Fitting a nanobody to a helix and loop on an Arabidopsis protein

A surface that mixes greasy side chains with polar groups sets a binder two tasks: it must cover the nonpolar atoms, and it must replace the hydrogen bonds to water that polar atoms lose on burial. The site considered here, on a reverse transcriptase zinc-binding domain-containing protein from Arabidopsis, is such a surface. The binder is a nanobody, and each chain is numbered sequentially, without an antibody numbering scheme. All structures and outcomes below are computed predictions, untested in the laboratory.

Target sequence: MCISGISKQRGGTIERQHLFFDCEFAREVWIYFTSRAHVFPPLLFEDGIRWLKNPCQDKNVTTILRLAHHASVYTIWKERNARLHASASRPAAALILEIKSVIRCHLDPLSRAQRLGPNGTSFLATWFGLFD

Starting nanobody: QVQLVESGGGLVQPGGSLRLSCAASGRGFESYAMNWVRQPPGKGLEWVSGIYFFGDTSTYADSVEGRFTIIRDNDKKMVYLQMTSLKTEDTAVYYCAKGSPVRYNGYYDYEGQGTQVTVSS

Predicted starting complex, target first:
């Protein structure tokens, strides 16, 4: 599995690219979030960072995608480190649940701070519409 | 730079089936998710379906889920849209596109001329 075979090569950008986007496991985690939002980021990590500056027209979905990306990168990195040290491994579905919990923790205060007109949609309402 | 050519459209009765094809040429086809979008008569573009880089994940608009299947073949640089149980509401020009499905033309660098699908009695 790609996650257990992480290269210790120097040169950061190439290492992150292989770690996150070339691995079937890491792609499964990230694609879960993007597919439910019907967005299609590029394969290469550096292009994906640029894409996140304007991934779609909905500002709430954009915020959720940026949170999901950050949480996915961190959680995948943590899982890969745990596997390298012979810890028990987890399936992608378990990481997805953890990432959803992390996103919800950030969205609750953001949603409470939102100033909406009578017909505006909150971050939480957008979140439930995408992920239930 | 990827160039896209759509084909396979035609006139079909409601309940019928069609398979649309999209032939890609140029570099980097495998680096892009691929999408079908359509333009019904008198309406703007609407997203139909998308498929990720290796064909392992696909998504569909609610209006076509269960009836349409998107498939890609990276070796042949082809994308297909298998359409079944066609309805008159599916009448549109269908376009193959790379990248994120945006409801405007400016983000698709390699859109073709499209292929007409007409569902009529």
């Amino acid at each position: 599995m790609c996650i257990s075979g992480i290269s210790k090569q120097r040169g950061g950008t190439i290492e992150r690219q292989h770690l996150f986007f070339d691995c079937e496991f890491a792609r499964e985690v990230w694609i879960y979030f993007t597919s439910r939002a019907h967005v299609f980021p590029p394969l290469l990590f550096e292009d994906g960072i640029r894409w996140l500056k304007n991934p779609c027209q909905d500002k709430n979905v954009t915020t959720i995608l940026r949170l999901a990306h950050h949480a996915s990168v961190y959680t995948i990195w943590k899982e890969r480190n745990a596997r390298l040290h012979a810890s028990a491994s987890r399936p992608a579905a378990a990481l997805i649940l953890e990432i959803k919990s992390v996103i919800r923790c950030h969205l609750d205060p953001l949603s409470r701070a939102q100033r909406l007109g009578p017909n505006g949609t909150s971050f939480l309402a957008t979140w439930f519409g995408l992920f239930d | 730079q990827v160039q896209l050519v759509e084909s396979g459209g035609g006139l079909v009765q409601p309940g019928g089936s069609l398979r649309l094809s999209c032939a890609a040429s140029g570099r980097g086809f495998e680096s892009y998710a691929m999408n079908w979008v359509r333009q019904p008569p008198g309406k703007g573009l609407e997203w139909v379906s998308g498929i990720y880089f290796f064909g392992d994940t696909s998504t569909y608009a609610d209006s076509v889920e269960g009836r349409f299947t998107i498939i890609r073949d990276n070796d042949k640089k082809m994308v297909y849209l298998q359409m079944t149980s066609l309805k008159t509401e599916d009448t549109a020009v269908y376009y193959c596109a790379k990248g994120s499905p945006v409801r405007y033309n400016g983000y698709y660098d390699y859109e073709g001329q499209g292929t007409q699908v007409t569902v009529s009695s």

The target presents R27, I31, T34 and S35 on a helix, followed by a loop running from H38 through F40 to L43. In the starting model, binder residues A33, N35, W47 and Y52 gather around target F40, while binder F54, T57 and T59 lie against the helix. Each mutant is compared with the working design, the best sequence so far.

The mutation Y52F is predicted to impair binding severely. The binder's tyrosine rests against target I31, S35 and F40, and forms hydrogen bonds to T34 and to the backbone of S35 and V39. Phenylalanine lacks only the hydroxyl, yet the mutant cannot be placed reliably on the target, which suggests that this polar group helps anchor the complex.

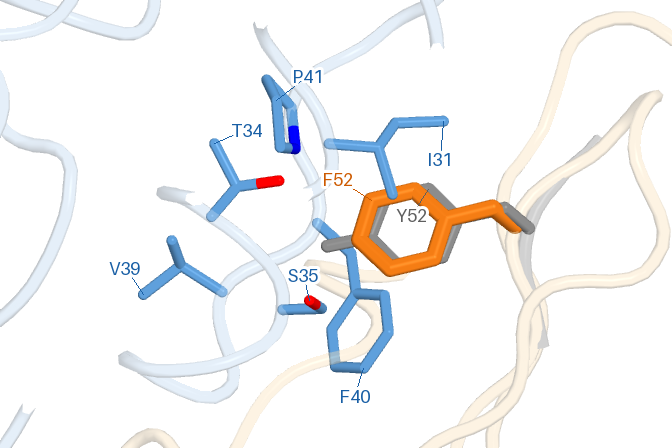
Y52F overlaid on the earlier pose, with the old side chain gray, the new one orange, and target residues, including T34, S35 and V39, blue. Here and below, any dashes link polar atoms that lie close in one sampled model; the description keeps to bonds found in a majority of the models.

S100M ranks far lower than the working design. Binder S100 makes a hydrogen bond to the backbone of target F40, whereas with methionine no dependable model of the complex emerges. The longer side chain probably finds too little room beside the target loop.

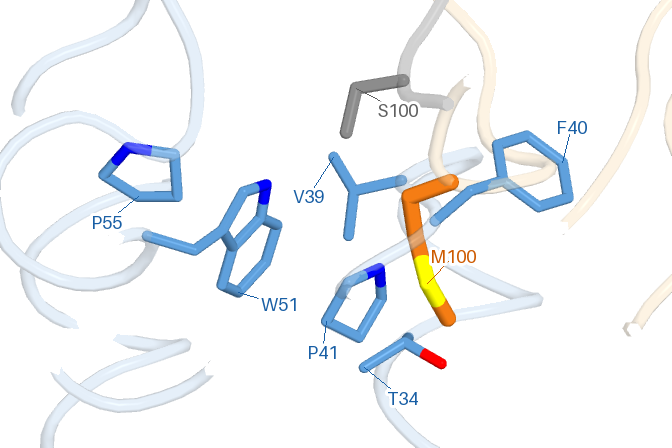
S100M set on the earlier pose, near target F40, P41 and W51.

With F53W, predicted binding improves greatly. The binder's phenylalanine touches target P42 and L43. Tryptophan keeps both, reaches R27, I31 and P41, and forms a hydrogen bond to the P41 backbone. Its larger ring and NH donor appear well suited to bridging helix and loop. Elsewhere, binder S31 gains a backbone-to-backbone hydrogen bond with target L43, binder T59 a hydrogen bond to target H38, and binder Y52 closer contact with target T34. F53W joins the working design.

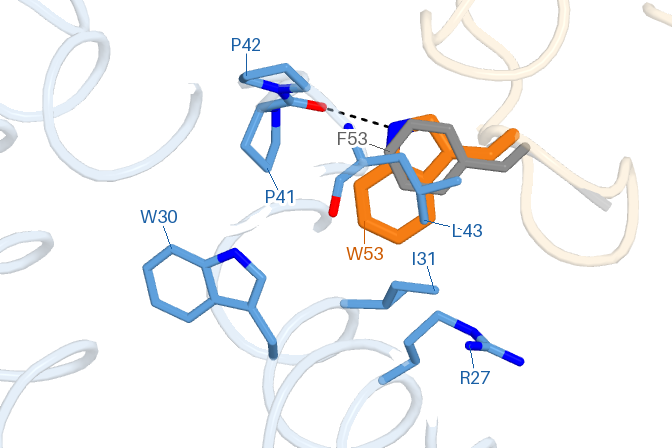
F53W among target R27, I31, P41, P42 and L43.

P101G leaves the ranking essentially unchanged. Binder P101 lies against target F40, while glycine only grazes H38 and F40, and binder Y52 loses its packing against target T34. These contacts seem to contribute little, and proline is retained.

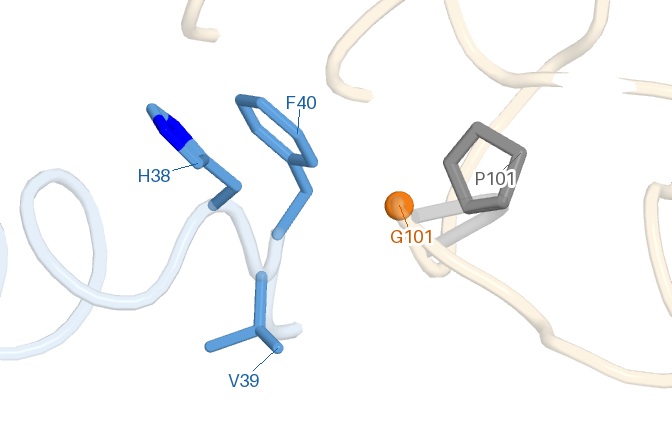
P101G beside target H38, V39 and F40.

The S100V mutant ranks lower. In the working design, binder S100 forms hydrogen bonds to the target's F40 backbone and to its W51. Valine holds no lasting contact with the target, and the packing of binder Y52 on target T34 also goes. A branched, nonpolar side chain may keep this part of the binder from approaching closely.

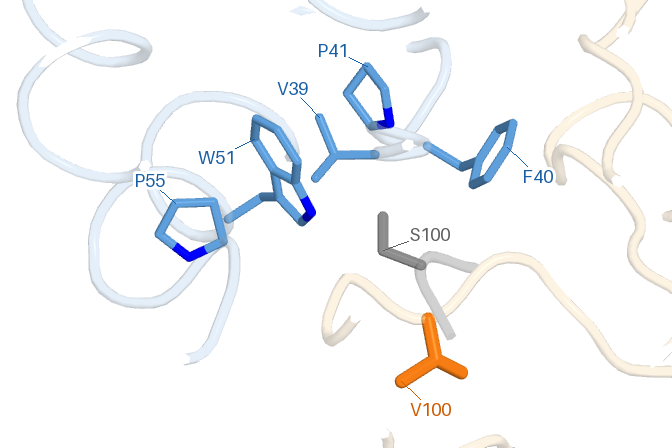
S100V with target V39, F40, P41 and W51.

For Y52W, the prediction is a large loss of binding. Tryptophan still meets target I31, S35 and F40, but makes none of the tyrosine's hydrogen bonds, and binder T59 loses its hold on target S35 and H38. A bigger ring apparently cannot stand in for the hydroxyl, and may disturb its neighbors too.

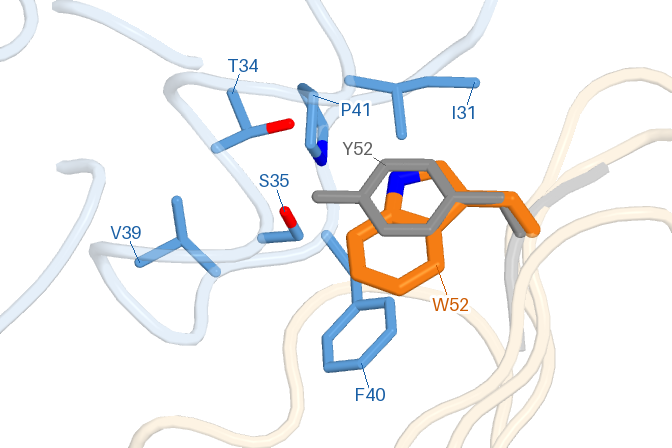
Y52W facing target I31, T34, S35 and F40.

A33L falls far down the ranking. The methyl group of binder A33 sits directly against target F40, and the leucine mutant has no trustworthy bound arrangement. Although leucine is a good chemical partner for an aromatic ring, it likely claims space that F40 needs.

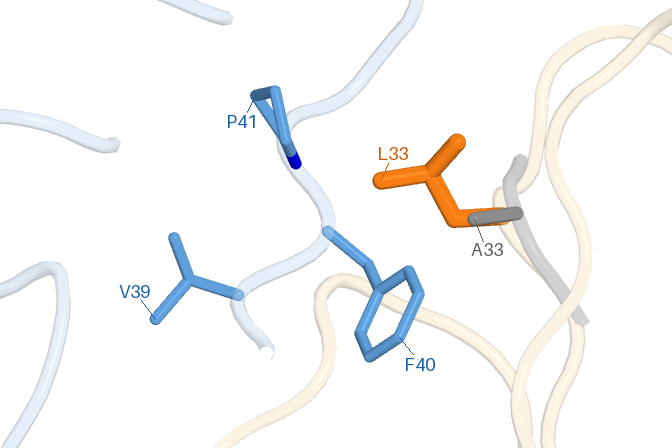
A33L superimposed on the earlier pose, by target V39, F40 and P41.

I51G is predicted to impair binding greatly. Binder I51 only brushes target F40, yet with glycine the position of the nanobody becomes uncertain. Target contacts do not explain this. The isoleucine may instead support the binder loop that carries Y52 and W53.

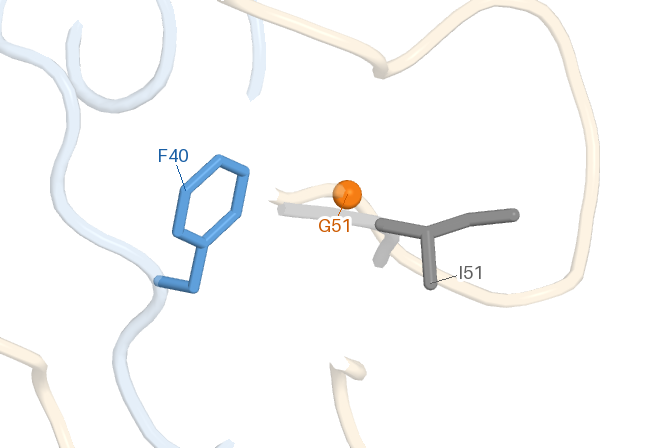
I51G shown with target F40.

At the same binder position, I51W ranks far lower. In place of isoleucine's marginal touch on target F40, there is no reliable complex at all. Taken with the glycine result, this suggests that the nanobody's own packing needs a side chain of about isoleucine's size and shape.

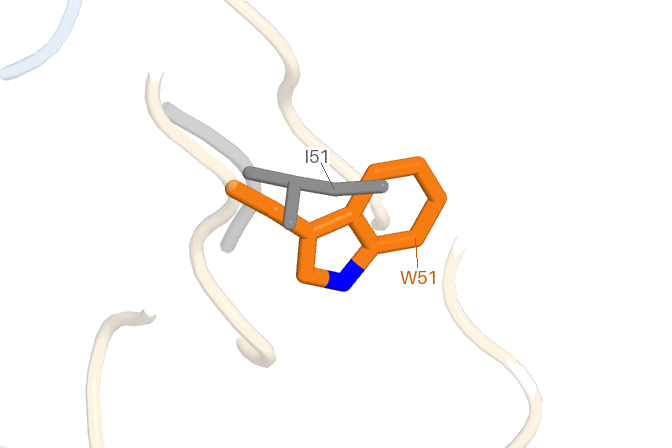
I51W placed on the earlier pose, with no target residue near enough to draw.

The mutation N35Q is predicted to improve binding. Both asparagine and glutamine at this binder position contact target F40, and the extra methylene may let the amide fit the ring more comfortably. The contacts leave the reason open, however, since none is gained, while binder P101 loses its packing on target F40 and binder Y104 its packing on target Q57. The working design now carries N35Q/F53W.

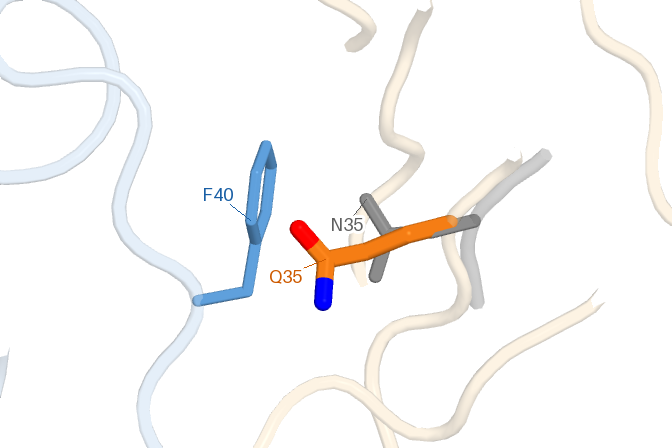
N35Q next to target F40.

A33Y ranks far below this working design. Where the binder's alanine fits against target F40, tyrosine leaves no convincing way for the proteins to meet. As with leucine, crowding is the likely cause.

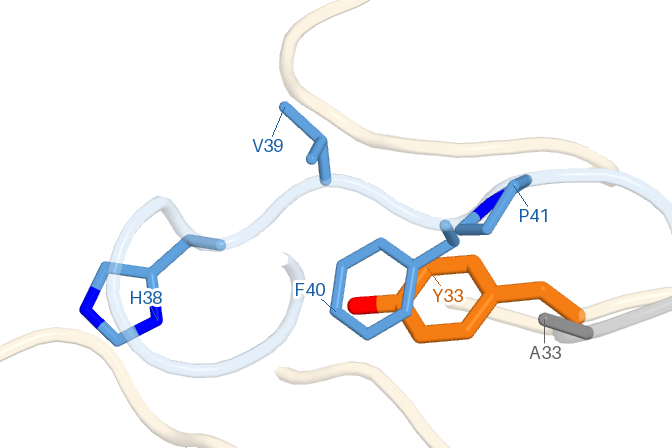
A33Y overlaid on the earlier pose, near target H38, V39, F40 and P41.

S100G makes no appreciable difference to predicted binding. In the current model, binder S100 only skims target F40, P41, P42 and W51. Glycine uses its backbone to form hydrogen bonds with the target's F40 backbone and W51, while the bond between binder S31 and target L43 is lost. Small size thus seems to matter more here than the hydroxyl. Serine stays.

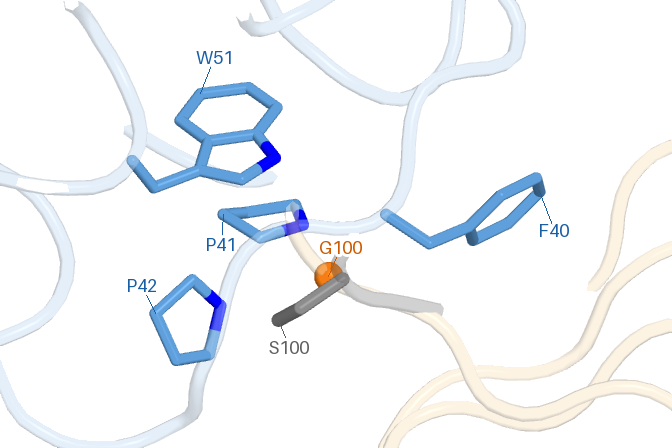
S100G alongside target F40, P41, P42 and W51.

The V102G mutant ranks about level with the working design. Binder V102 has no persistent target partner, and glycine only lightly touches target H38 and F40. Binder Y52 gains contact with target P41, and binder S100 gains hydrogen bonds to the target's F40 backbone and W51. These additions bring no clear advantage, so valine is kept.

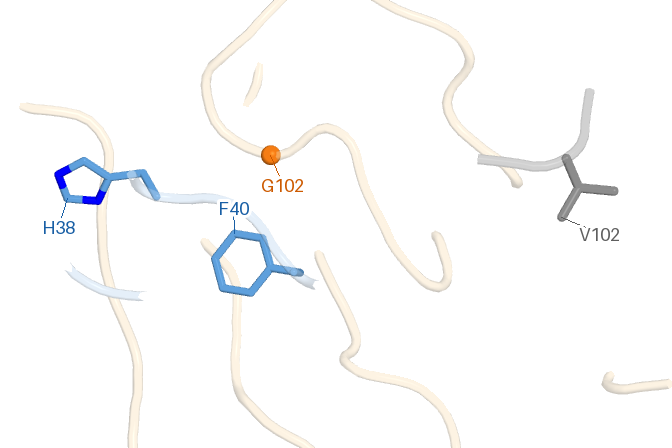
V102G near target H38 and F40, with the old binder laid onto the new pose.

Y52M sharply impairs predicted binding. Methionine lies against target I31, T34, S35, F40 and P41, but the tyrosine's hydrogen bonds disappear. All the replacements at binder position 52 point to the same inference: nonpolar contact does not make up for a well-placed hydroxyl.

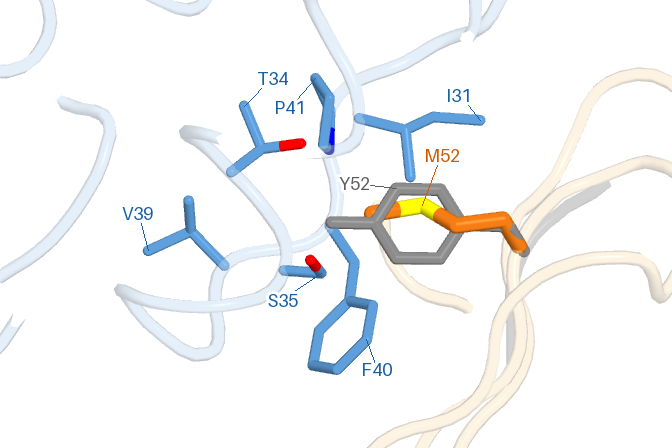
Y52M among target I31, T34, S35, F40 and P41.

I51W, now made in the N35Q/F53W background, ranks far lower. Binder I51 still scarcely reaches target F40, and the mutant again has no well-defined place on the target. The presumed disturbance within the nanobody is not relieved by N35Q.

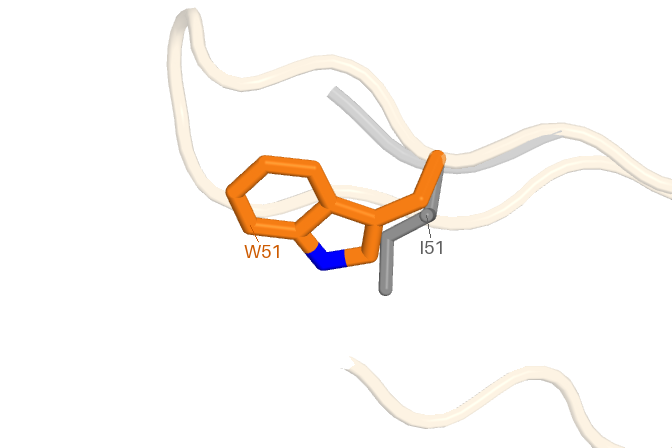
I51W superimposed on the earlier pose, with no target residue within drawing distance.

The best design of the series is N35Q/F53W. It ranks far higher than the starting nanobody, and its interface is predicted with moderate confidence.

Final nanobody: QVQLVESGGGLVQPGGSLRLSCAASGRGFESYAMQWVRQPPGKGLEWVSGIYWFGDTSTYADSVEGRFTIIRDNDKKMVYLQMTSLKTEDTAVYYCAKGSPVRYNGYYDYEGQGTQVTVSS

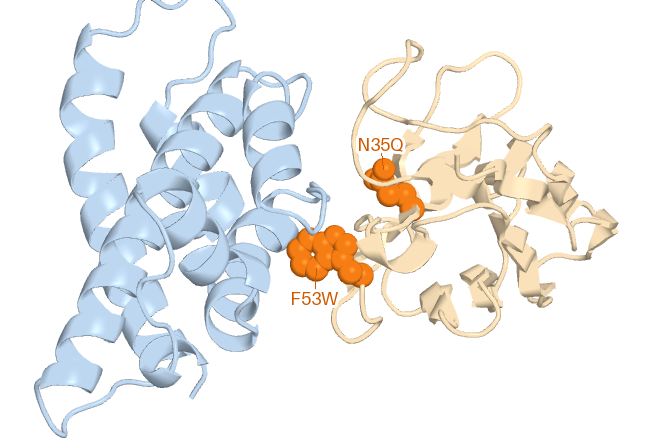
The whole final complex, with the target pale blue, the binder pale orange, and the side chains introduced by N35Q/F53W as orange spheres.

The predictions favor a binder that surrounds target F40 and spans the helix and loop with aromatic side chains that can also form hydrogen bonds. Binder position 52 calls for tyrosine, which bonds to target T34 and the nearby backbone. Position 53 does better with tryptophan than phenylalanine, reaching target R27 and I31 while bonding to the P41 backbone. Against target F40, the binder is best served by alanine at 33 and glutamine at 35. Binder S31, W47, F54, T57 and T59 also contact the target in the model, though no mutant tests them.

The predictions also favor a small residue, serine or glycine, at binder position 100 and isoleucine at 51, while glycine is tolerated at either 101 or 102. The changes to avoid are removing the hydroxyl at 52, adding bulk at 33 or 100, and greatly shrinking or enlarging the side chain at 51, even though it hardly meets the target.